User: The target is a bacterial SCP orthologue domain-containing protein from Actinomycetaceae.

Target (residues unprefixed): MPGTIESHQAMPLLARAAAGETLEADQARTAARFALRELAQRHPGRSVEVRVPFAGAVQILPGPSHRRGTPPNVVEMAIGVFVDLCVGRSTWDEAVAAGEVSASGVRASLSGLVPLYGDAILARWR

Starting antibody Fv (heavy H:, light L:, each numbered sequentially): VH: EVQLQQSGAEIVRSGASVKLSCAASGFTFSIELMHWVKQRPEQGLEWIGWIDPSLGITAYAPKFQGKATMTADTSSNTAYLQLSRLTSEDTAVYFCNGHYSKSRDEYFDYWGQGTTLTVSS VL: DVLMTQTPLSLPVSLGDQASISCRSSQSALELRGGSLLEWYLQKPGQSPKLLIYKASKRSSGVPDRFSGSGSGTDFTLKISRVEAEDLGVYYCFQPSKFIDTFGGGTKLEIK

Computed backbone of the complex, before any changes:
């Protein structure tokens, strides 16, 4: 499978998570860190901050970022929750209903932005 | 509403190159794979390859390695197929086909309308 | 390379008949989330192909329940319980693999 060194490290982990495997902490962090970067690359901007403790944080989406240096919209979730959203094992609405995400602000939503990876590509990395 | 709009019909001389386009509209570009498919007159579907625009990776059928080059521009939501050293064997309709996963249980499959390429001697 | 053998090449029917189309692959289909990655498409004359079935057995949105897919591994079947005029055209199976994706040769469903 062609790809970057980073994709060769992360994509097999994401595929295992999609299949329902619980990843070890280091592996989950590697997958989450890669997916966070991908999310920001697909949706550049500074209107929403996405925080995944121990994996990192990114800013996404165009639009007003009122007040300098203070993002008006923040979402935060655990690594496992974020990875599950990225590979489509759960939906944004399910994660919100389960109390698994902390969202502050009227635009603090990943609805329509996740999953990042579908079965066609994930199955190729198993 | 998602649509894949392909560029118009082309008539091109043997030995030349051509670049076909497939523009996605009605969504932000999130199709995980874009496929290109060849269909000669009165023939079946022939897979050319796929491109993952986000990961920047491609795969080609062996017959099309060296013949076809797939690229994508995520800022314009457009995928491209370049065909080089054209011969009469390249006369065909070329389709783009894209997949879109909105959630774990939602699977959408979109086809462009096809671009007719005619290679003249 | 993956070889896909699709049978029959031509399937003449009367309206209301059951129809059955087979695909056999030289390589096992990829699997994820309990589904084999194999798709069925219908192409009507002058049109682009349309997805009918994905993951071997799941109907795409808007596809009538008279269409059903089954199989796993290397052998897959598409069935139409009662053929209607709108079902006429050429059917293709399609199998993703790690590198090379492959269409079957097609089955023309046509009136006797």
């Amino acid at each position: 499978m062609p790809g970057t060194i980073e994709s060769h490290q992360a994509m097999p982990l994401l595929a295992r998570a999609a299949a329902g495997e619980t990843l070890e902490a280091d592996q989950a962090r590697t997958a989450a860190r890669f997916a966070l970067r991908e999310l920001a690359q697909r949706h550049p901007g500074r209107s929403v901050e996405v925080r995944v403790p121990f994996a990192g944080a990114v800013q996404i989406l165009p639009g007003p970022s009122h007040r300098r240096g203070t993002p008006p919209n923040v979402v935060e979730m655990a690594i496992g929750v974020f990875v599950d959203l990225c590979v489509g094992r759960s939906t944004w609405d399910e994660a919100v209903a389960a109390g698994e995400v902390s969202a502050s602000g009227v635009r603090a939503s990943l609805s329509g932005l996740v999953p990042l990876y579908g079965d066609a590509i994930l199955a190729r990395w198993r | 509403e998602v649509q894949l709009q392909q560029s118009g019909a082309e008539i091109v001389r043997s030995g030349a190159s051509v670049k076909l386009s497939c523009a996605a509209s009605g969504f932000t570009f999130s199709i995980e794979l874009m496929h290109w498919v060849k269909q000669r007159p009165e023939q079946g579907l022939e897979w050319i390859g796929w491109i993952d625009p986000s990961l920047g990776i491609t795969a080609y059928a062996p017959k099309f390695q060296g013949k076809a080059t797939m690229t994508a521009d995520t800022s314009s939501n457009t995928a491209y197929l370049q065909l080089s050293r054209l011969t009469s064997e390249d006369t065909a309709v070329y389709f783009c086909n894209g997949h879109y996963s909105k959630s774990r249980d939602e699977y959408f499959d979109y086809w462009g309308q096809g671009t007719t390429l005619t290679v003249s001697s | 390379d993956v070889l896909m053998t699709q049978t029959p090449l031509s399937l003449p029917v009367s309206l209301g008949d059951q129809a059955s189309i087979s695909c056999r692959s030289s390589q096992s289909a990829l699997e994820l989330r309990g589904g084999s990655l194999l798709e069925w498409y219908l192409q009507k004359p002058g049109q682009s192909p349309k997805l009918l079935i994905y993951k071997a057995s799941k109907r795409s949105s808007g596809v009538p329940d008279r269409f059903s897919g089954s199989g796993s591994g290397t052998d897959f079947t598409l069935k139409i319980s009662r053929v209607e005029a709108e079902d006429l055209g050429v059917y293709y199976c399609f199998q993703p693999s790690k590198f090379i994706d492959t269409f079957g040769g097609g089955t023309k469903l046509e009136i006797k």

Reply: The structures and effects that follow come from a model, so they are plausible predictions that no experiment has checked.

User: What does H:Thr28Asp do? The threonine has no stable target contact.

Reply: The modelled interaction gets weaker, so the starting sequence remains the working design. The aspartate only grazes His43, while L:Leu32 loses contact with Leu122 and Arg126, a distant effect with no clear cause.

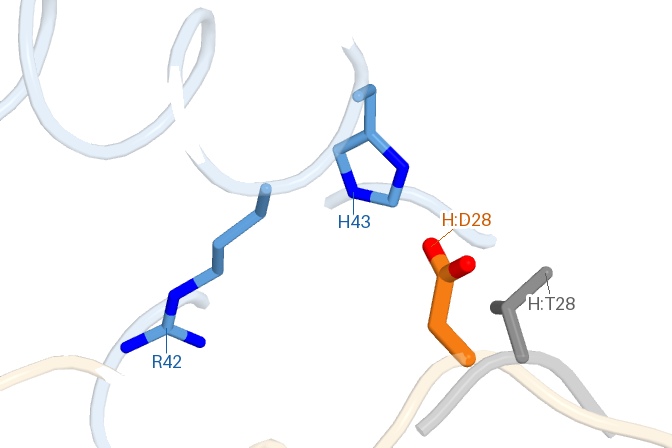
H:Thr28Asp near Arg42 and His43, with the old side chain gray, the new one orange and target residues blue. Here and below, any dashes link polar atoms that lie close in one sampled model; the discussion ignores those that don't recur across predictions.

User: What about H:Glu32Phe, H:Ser101Pro and L:Ser97Gly? H:Glu32 hydrogen-bonds to the Gly118 backbone, H:Ser101 brushes Pro115 and Gly118, and the L:Ser97 backbone bonds to Arg124.

Reply: Predicted affinity falls sharply, and the variant is dropped. The model cannot place it reliably. Phenylalanine cannot make the glutamate's hydrogen bond, which may matter, but no mutation is isolated.

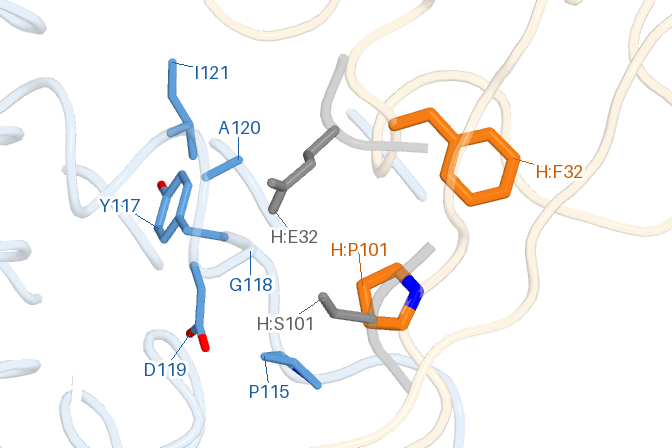
H:Glu32Phe and H:Ser101Pro beside the target stretch from Pro115 to Ile121.

User: And H:Asp52Tyr? The aspartate just reaches Ile121.

Reply: This variant is predicted to bind better and becomes the working design. Tyrosine lies against Glu38 and hydrogen-bonds to it and Arg42. Its reach and polar tip probably suit this charged pair, although H:Ser54 gives up its Arg42 bond and H:Leu55 leaves Met11.

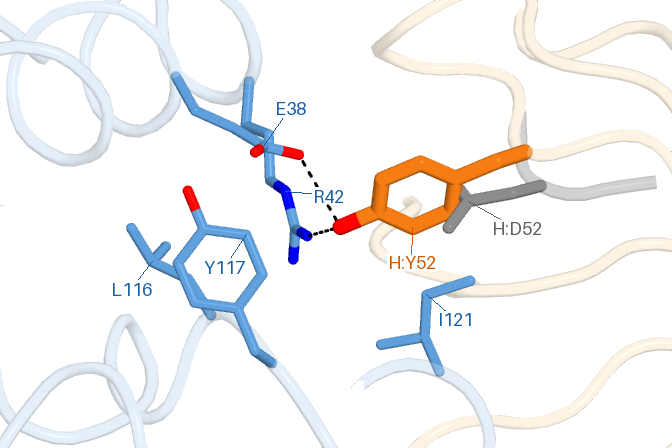
H:Asp52Tyr with Glu38, Arg42 and Ile121.

User: Next are H:Thr28Asn, L:Arg33His and L:Pro96Asp. H:Thr28 now skims His43, and L:Pro96 skims Arg124. L:Arg33 salt-bridges Asp119 and bonds to the Ala18 and Val87 backbones.

Reply: Predicted affinity falls, so none is kept. H:Asn28 grazes Arg42 and L:Asp96 salt-bridges Arg124. L:His33 hydrogen-bonds to Ala18 and Asp119 but loses the salt bridge and the Val87 bond, perhaps being too short and mostly uncharged. Several heavy-chain hydrogen bonds also disappear.

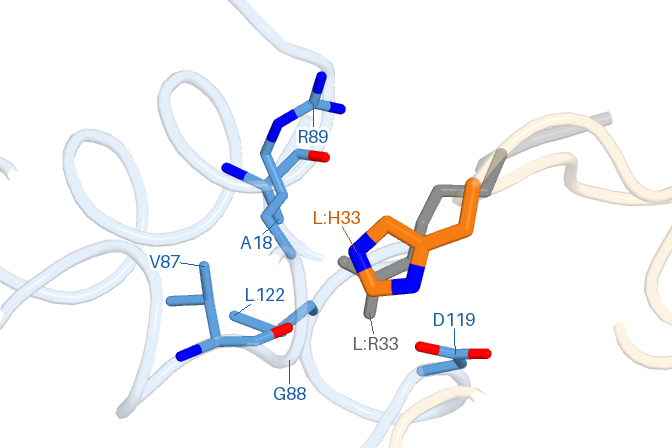
L:Arg33His among Ala18, Val87 and Asp119.

User: How does H:Ser54Thr fare? The serine bonds to Glu38 and, through its backbone, to Gln41.

Reply: The modelled interaction is about as strong as before, and serine stays. Threonine keeps the Glu38 bond and trades the Gln41 bond for contact with Arg42, so either small hydroxyl side chain seems to serve.

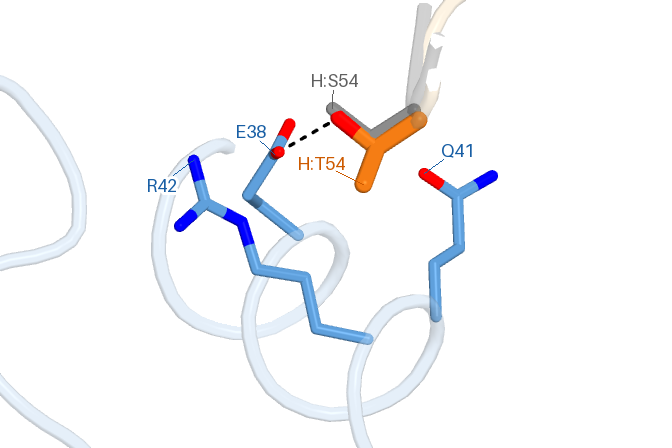
H:Ser54Thr next to Glu38, Gln41 and Arg42.

User: And L:Leu37Ile, where the leucine rests against Ala123?

Reply: Predicted affinity hardly moves, so leucine stays. Isoleucine contacts Asp119 instead, with small gains and losses along the heavy chain. The site apparently tolerates either hydrophobic shape.

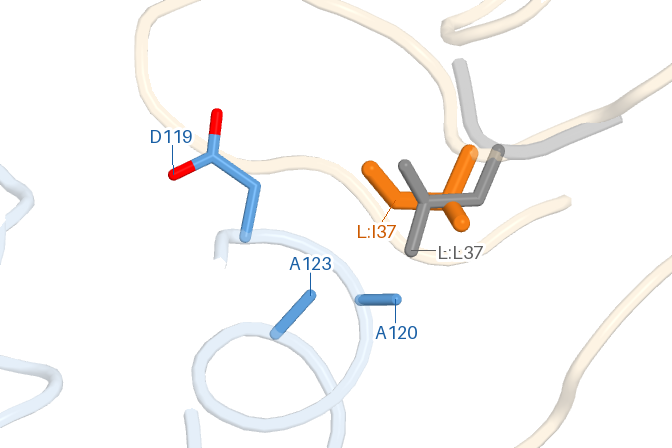
L:Leu37Ile by Asp119, Ala120 and Ala123.

User: What about H:Leu33Asp, H:Tyr52Glu and L:Leu32Phe? H:Leu33 contacts Ile121, H:Tyr52 bonds to Glu38 and Arg42, and L:Leu32 lies against Asp119, Leu122 and Arg126.

Reply: The variant is predicted to bind worse and is set aside. H:Asp33 salt-bridges Arg124, and L:Phe32 adds Ala18 and Ala123. However, H:Glu52 loses the tyrosine's bonds, and both new acids sit against hydrophobic Ile121, which may outweigh the gains.

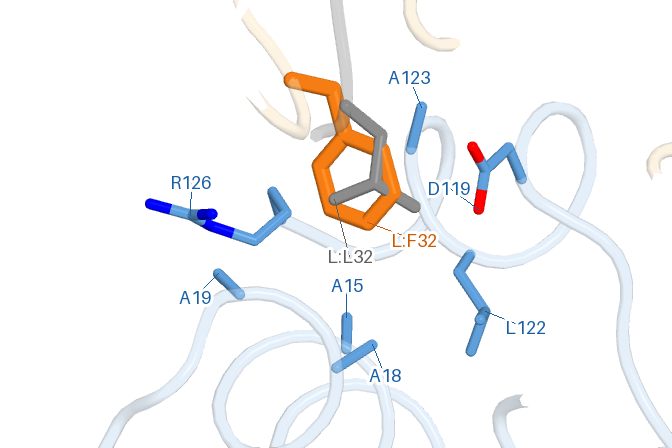
L:Leu32Phe with Ala18, Asp119, Leu122, Ala123 and Arg126.

User: Then come H:Glu32Asn, L:Leu37Glu and L:Lys98Glu. H:Glu32 contacts Tyr117 and bonds to Gly118, L:Leu37 meets Ala123, and L:Lys98 brushes Met1, Arg124 and Arg126.

Reply: The modelled interaction weakens, leaving the working design unchanged. H:Asn32 loses the Gly118 bond, L:Glu37 has no lasting contact, and L:Glu98 only grazes Arg124. Asparagine may be too short, and an acid probably fits poorly near Asp119.

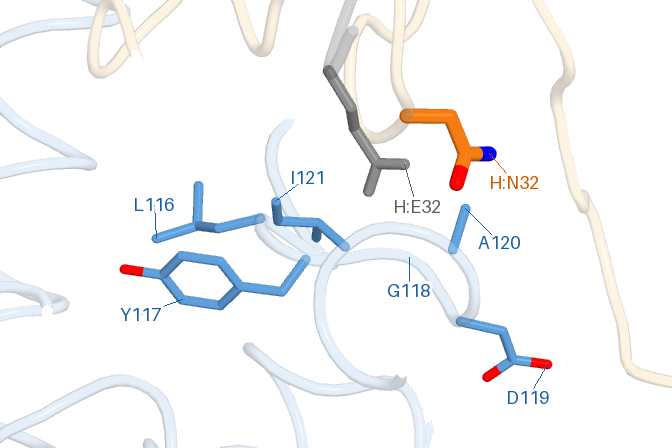
H:Glu32Asn near Tyr117, Gly118, Asp119 and Ala120.

User: What happens with L:Arg33Tyr, L:Lys55Ile and L:Asp101Lys? L:Arg33 and L:Lys55 both salt-bridge Asp119, and L:Asp101 salt-bridges Arg124.

Reply: Predicted affinity drops steeply, and all are discarded. No dependable bound structure emerges. The likely cause is removing those charge pairs together while putting a positive charge where Arg124 had an acidic partner.

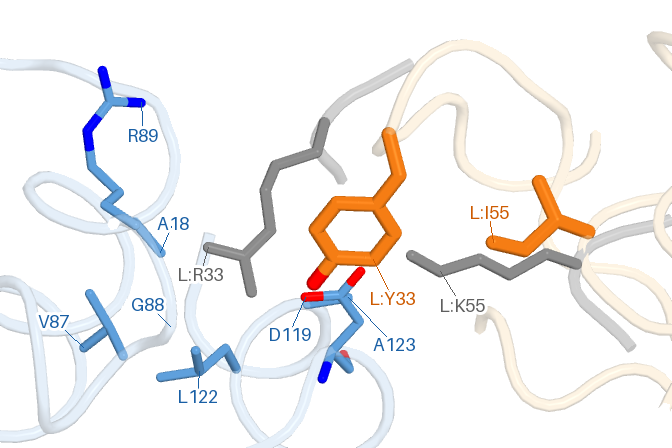
L:Arg33Tyr and L:Lys55Ile, overlaid on the working design's pose, near Ala18, Val87 and Asp119.

User: How about H:Ser101Pro, L:Leu32Phe and L:Pro96Leu? H:Ser101 skims Pro115 and Gly118, L:Leu32 contacts Asp119, Leu122 and Arg126, and L:Pro96 skims Arg124.

Reply: The modelled interaction gets stronger, and all three join the working design. L:Phe32 keeps the leucine's contacts and adds Ala15, Ala18 and Ala123, L:Leu96 reaches Ala120, and H:Pro101 sits much as serine did. Fuller coverage of this alanine-rich surface plausibly helps, though the credit cannot be divided. The earlier setbacks with H:Pro101 and L:Phe32 may reflect their companion mutations.

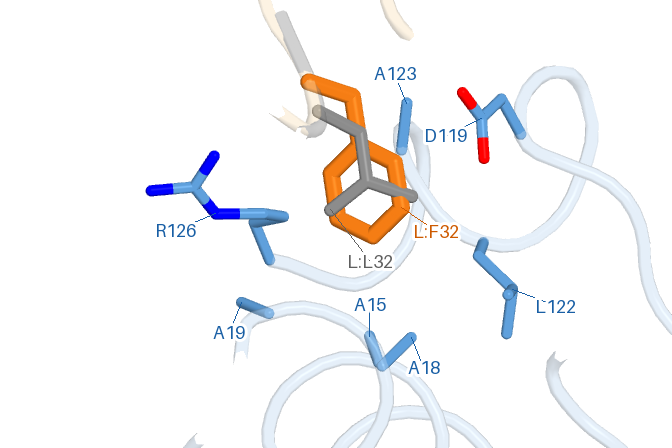
L:Leu32Phe among Ala15, Ala18, Leu122, Ala123 and Arg126.

User: Next are H:Ile31Thr, H:Tyr52His and L:Asp101Phe. H:Ile31 has no stable contact, H:Tyr52 now bonds to Arg42 and touches Ile121, and L:Asp101 pairs with Arg124.

Reply: This variant is predicted to bind far worse and is not kept. H:Thr31 gains a backbone bond to Arg42, but H:His52 retains only Ile121 and L:Phe101 merely grazes Ala120. Arg124 loses its salt bridge and its bond to L:Ser97, probably a substantial part of the cost.

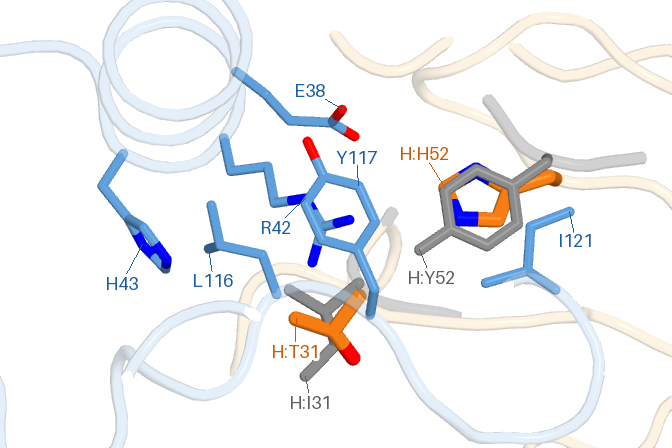
H:Tyr52His and H:Ile31Thr around Glu38, Arg42 and Ile121.

User: And H:Ser54Glu, H:Arg104Gln and L:Phe32Leu? H:Ser54 bonds to Glu38, H:Arg104 salt-bridges Glu94 and bonds to the Arg89 backbone, and L:Phe32 spans Ala15 to Arg126.

Reply: Predicted affinity falls, so the working design stands. H:Glu54 brings negative charge close to Glu38, H:Gln104 only rests against Gly88, and L:Leu32 covers just Ala18, Ala19 and Asp119. Repulsion, the missing salt bridge and reduced packing could each contribute.

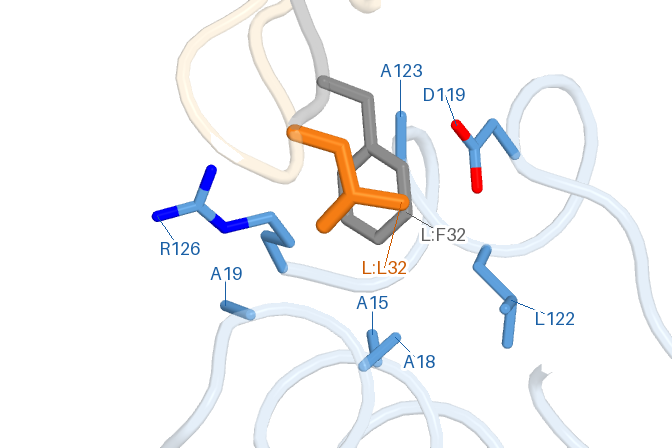
L:Phe32Leu with Ala15, Ala18, Ala19, Asp119 and Leu122.

User: What does H:Ser30Arg do? The serine's backbone bonds to Arg42.

Reply: Predicted affinity rises, and the mutation is carried forward. The arginine lies against Arg42 in place of that bond. The H:Thr28 backbone now bonds to His43, H:Trp50 meets Ile121, and H:Pro101 settles against Pro115. Charge does not explain the gain, since both arginines are positive; better seating of the neighboring loops might.

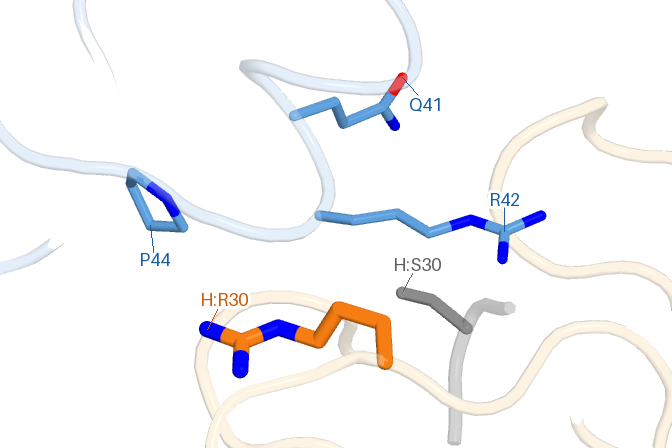
H:Ser30Arg beside Gln41, Arg42 and Pro44.

User: What about H:Phe29Tyr, H:Arg30Ile and H:Pro101Phe? The old residues contact, respectively, His43, Arg42, and both Pro115 and Tyr117.

Reply: The modelled interaction is weaker, and none is adopted. H:Tyr29 and H:Ile30 only brush Arg42 and His43, while H:Phe101 keeps Pro115 but swaps Tyr117 for Gly118. Looser packing around Arg42 is one possible cause.

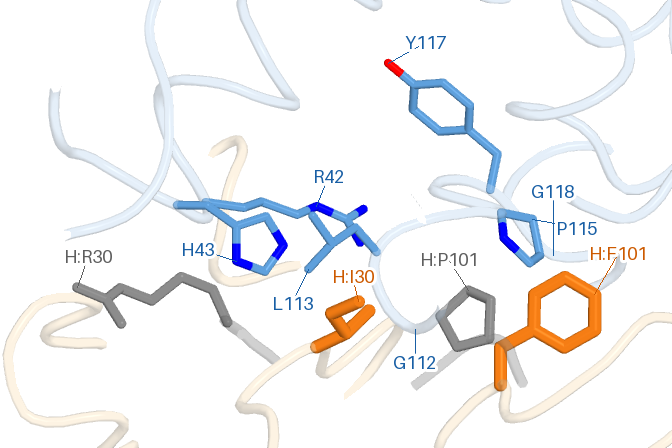
H:Pro101Phe and H:Arg30Ile near Arg42, His43, Pro115 and Tyr117.

User: And H:Phe29Tyr with H:Pro53Met and H:Asp109Thr? H:Phe29 rests against His43, while the other two have no stable contact.

Reply: Predicted affinity is essentially level, so the working design stays. H:Tyr29 skims His43, and the other two remain out of contact. This suggests that the previous variant suffered more from its mutations at H:30 or H:101.

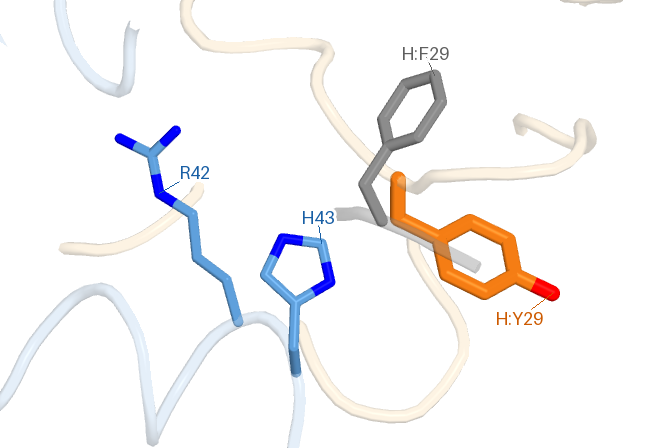
H:Phe29Tyr by Arg42 and His43.

User: How do H:Tyr52Asn, L:Leu30Asp and L:Leu96Ile fare? H:Tyr52 bonds to Arg42 and touches Ile121, L:Leu30 contacts Ala123, and L:Leu96 contacts Ala120.

Reply: The variant is predicted to bind worse and is dropped. L:Asp30 salt-bridges Arg126 but leaves Ala123, H:Asn52 keeps only Ile121, and L:Ile96 leaves Ala120 to graze Arg124. The new charge pair apparently cannot repay the lost hydrogen bond and packing.

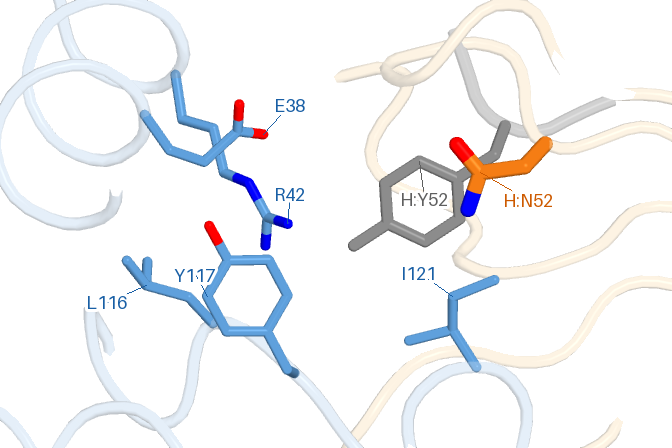
H:Tyr52Asn with Glu38, Arg42 and Ile121.

User: Which design comes out best, and what does this target want?

Reply: The best carries H:Ser30Arg, H:Asp52Tyr, H:Ser101Pro, L:Leu32Phe and L:Pro96Leu. It is predicted to bind far better than the start, with a confidently modelled interface.

Final sequence: VH: EVQLQQSGAEIVRSGASVKLSCAASGFTFRIELMHWVKQRPEQGLEWIGWIYPSLGITAYAPKFQGKATMTADTSSNTAYLQLSRLTSEDTAVYFCNGHYPKSRDEYFDYWGQGTTLTVSS VL: DVLMTQTPLSLPVSLGDQASISCRSSQSALEFRGGSLLEWYLQKPGQSPKLLIYKASKRSSGVPDRFSGSGSGTDFTLKISRVEAEDLGVYYCFQLSKFIDTFGGGTKLEIK

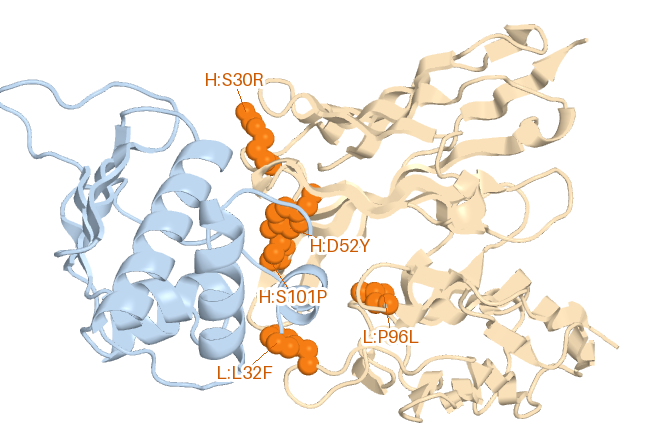
The final complex, with the target pale blue, the binder pale orange and the mutated side chains as orange spheres.

The predictions favor complementary charges: L:Arg33 and L:Lys55 for Asp119, L:Asp101 for Arg124, and H:Arg104 for Glu94. They also favor H:Glu32, which reaches the Gly118 backbone.

Around Glu38 and Arg42, they prefer tyrosine at H:52, a long arginine at H:30 and a small hydroxyl side chain at H:54. These have the clearest support, from single mutations; most other preferences are inferred from combinations.

The nonpolar surface around Ala15, Ala18 and Ala120 to Ala123 appears to suit a broad ring at L:32 and leucines at L:30, L:37, L:96 and H:33, with isoleucine tolerated at L:37. Proline at H:101 fits against Pro115.

The predictions discourage removing established salt bridges, shortening H:52, and placing acids at H:28, beside Glu38 or on the hydrophobic patches. Every variant that introduces a new salt bridge here also gives up other contacts and is predicted to bind worse.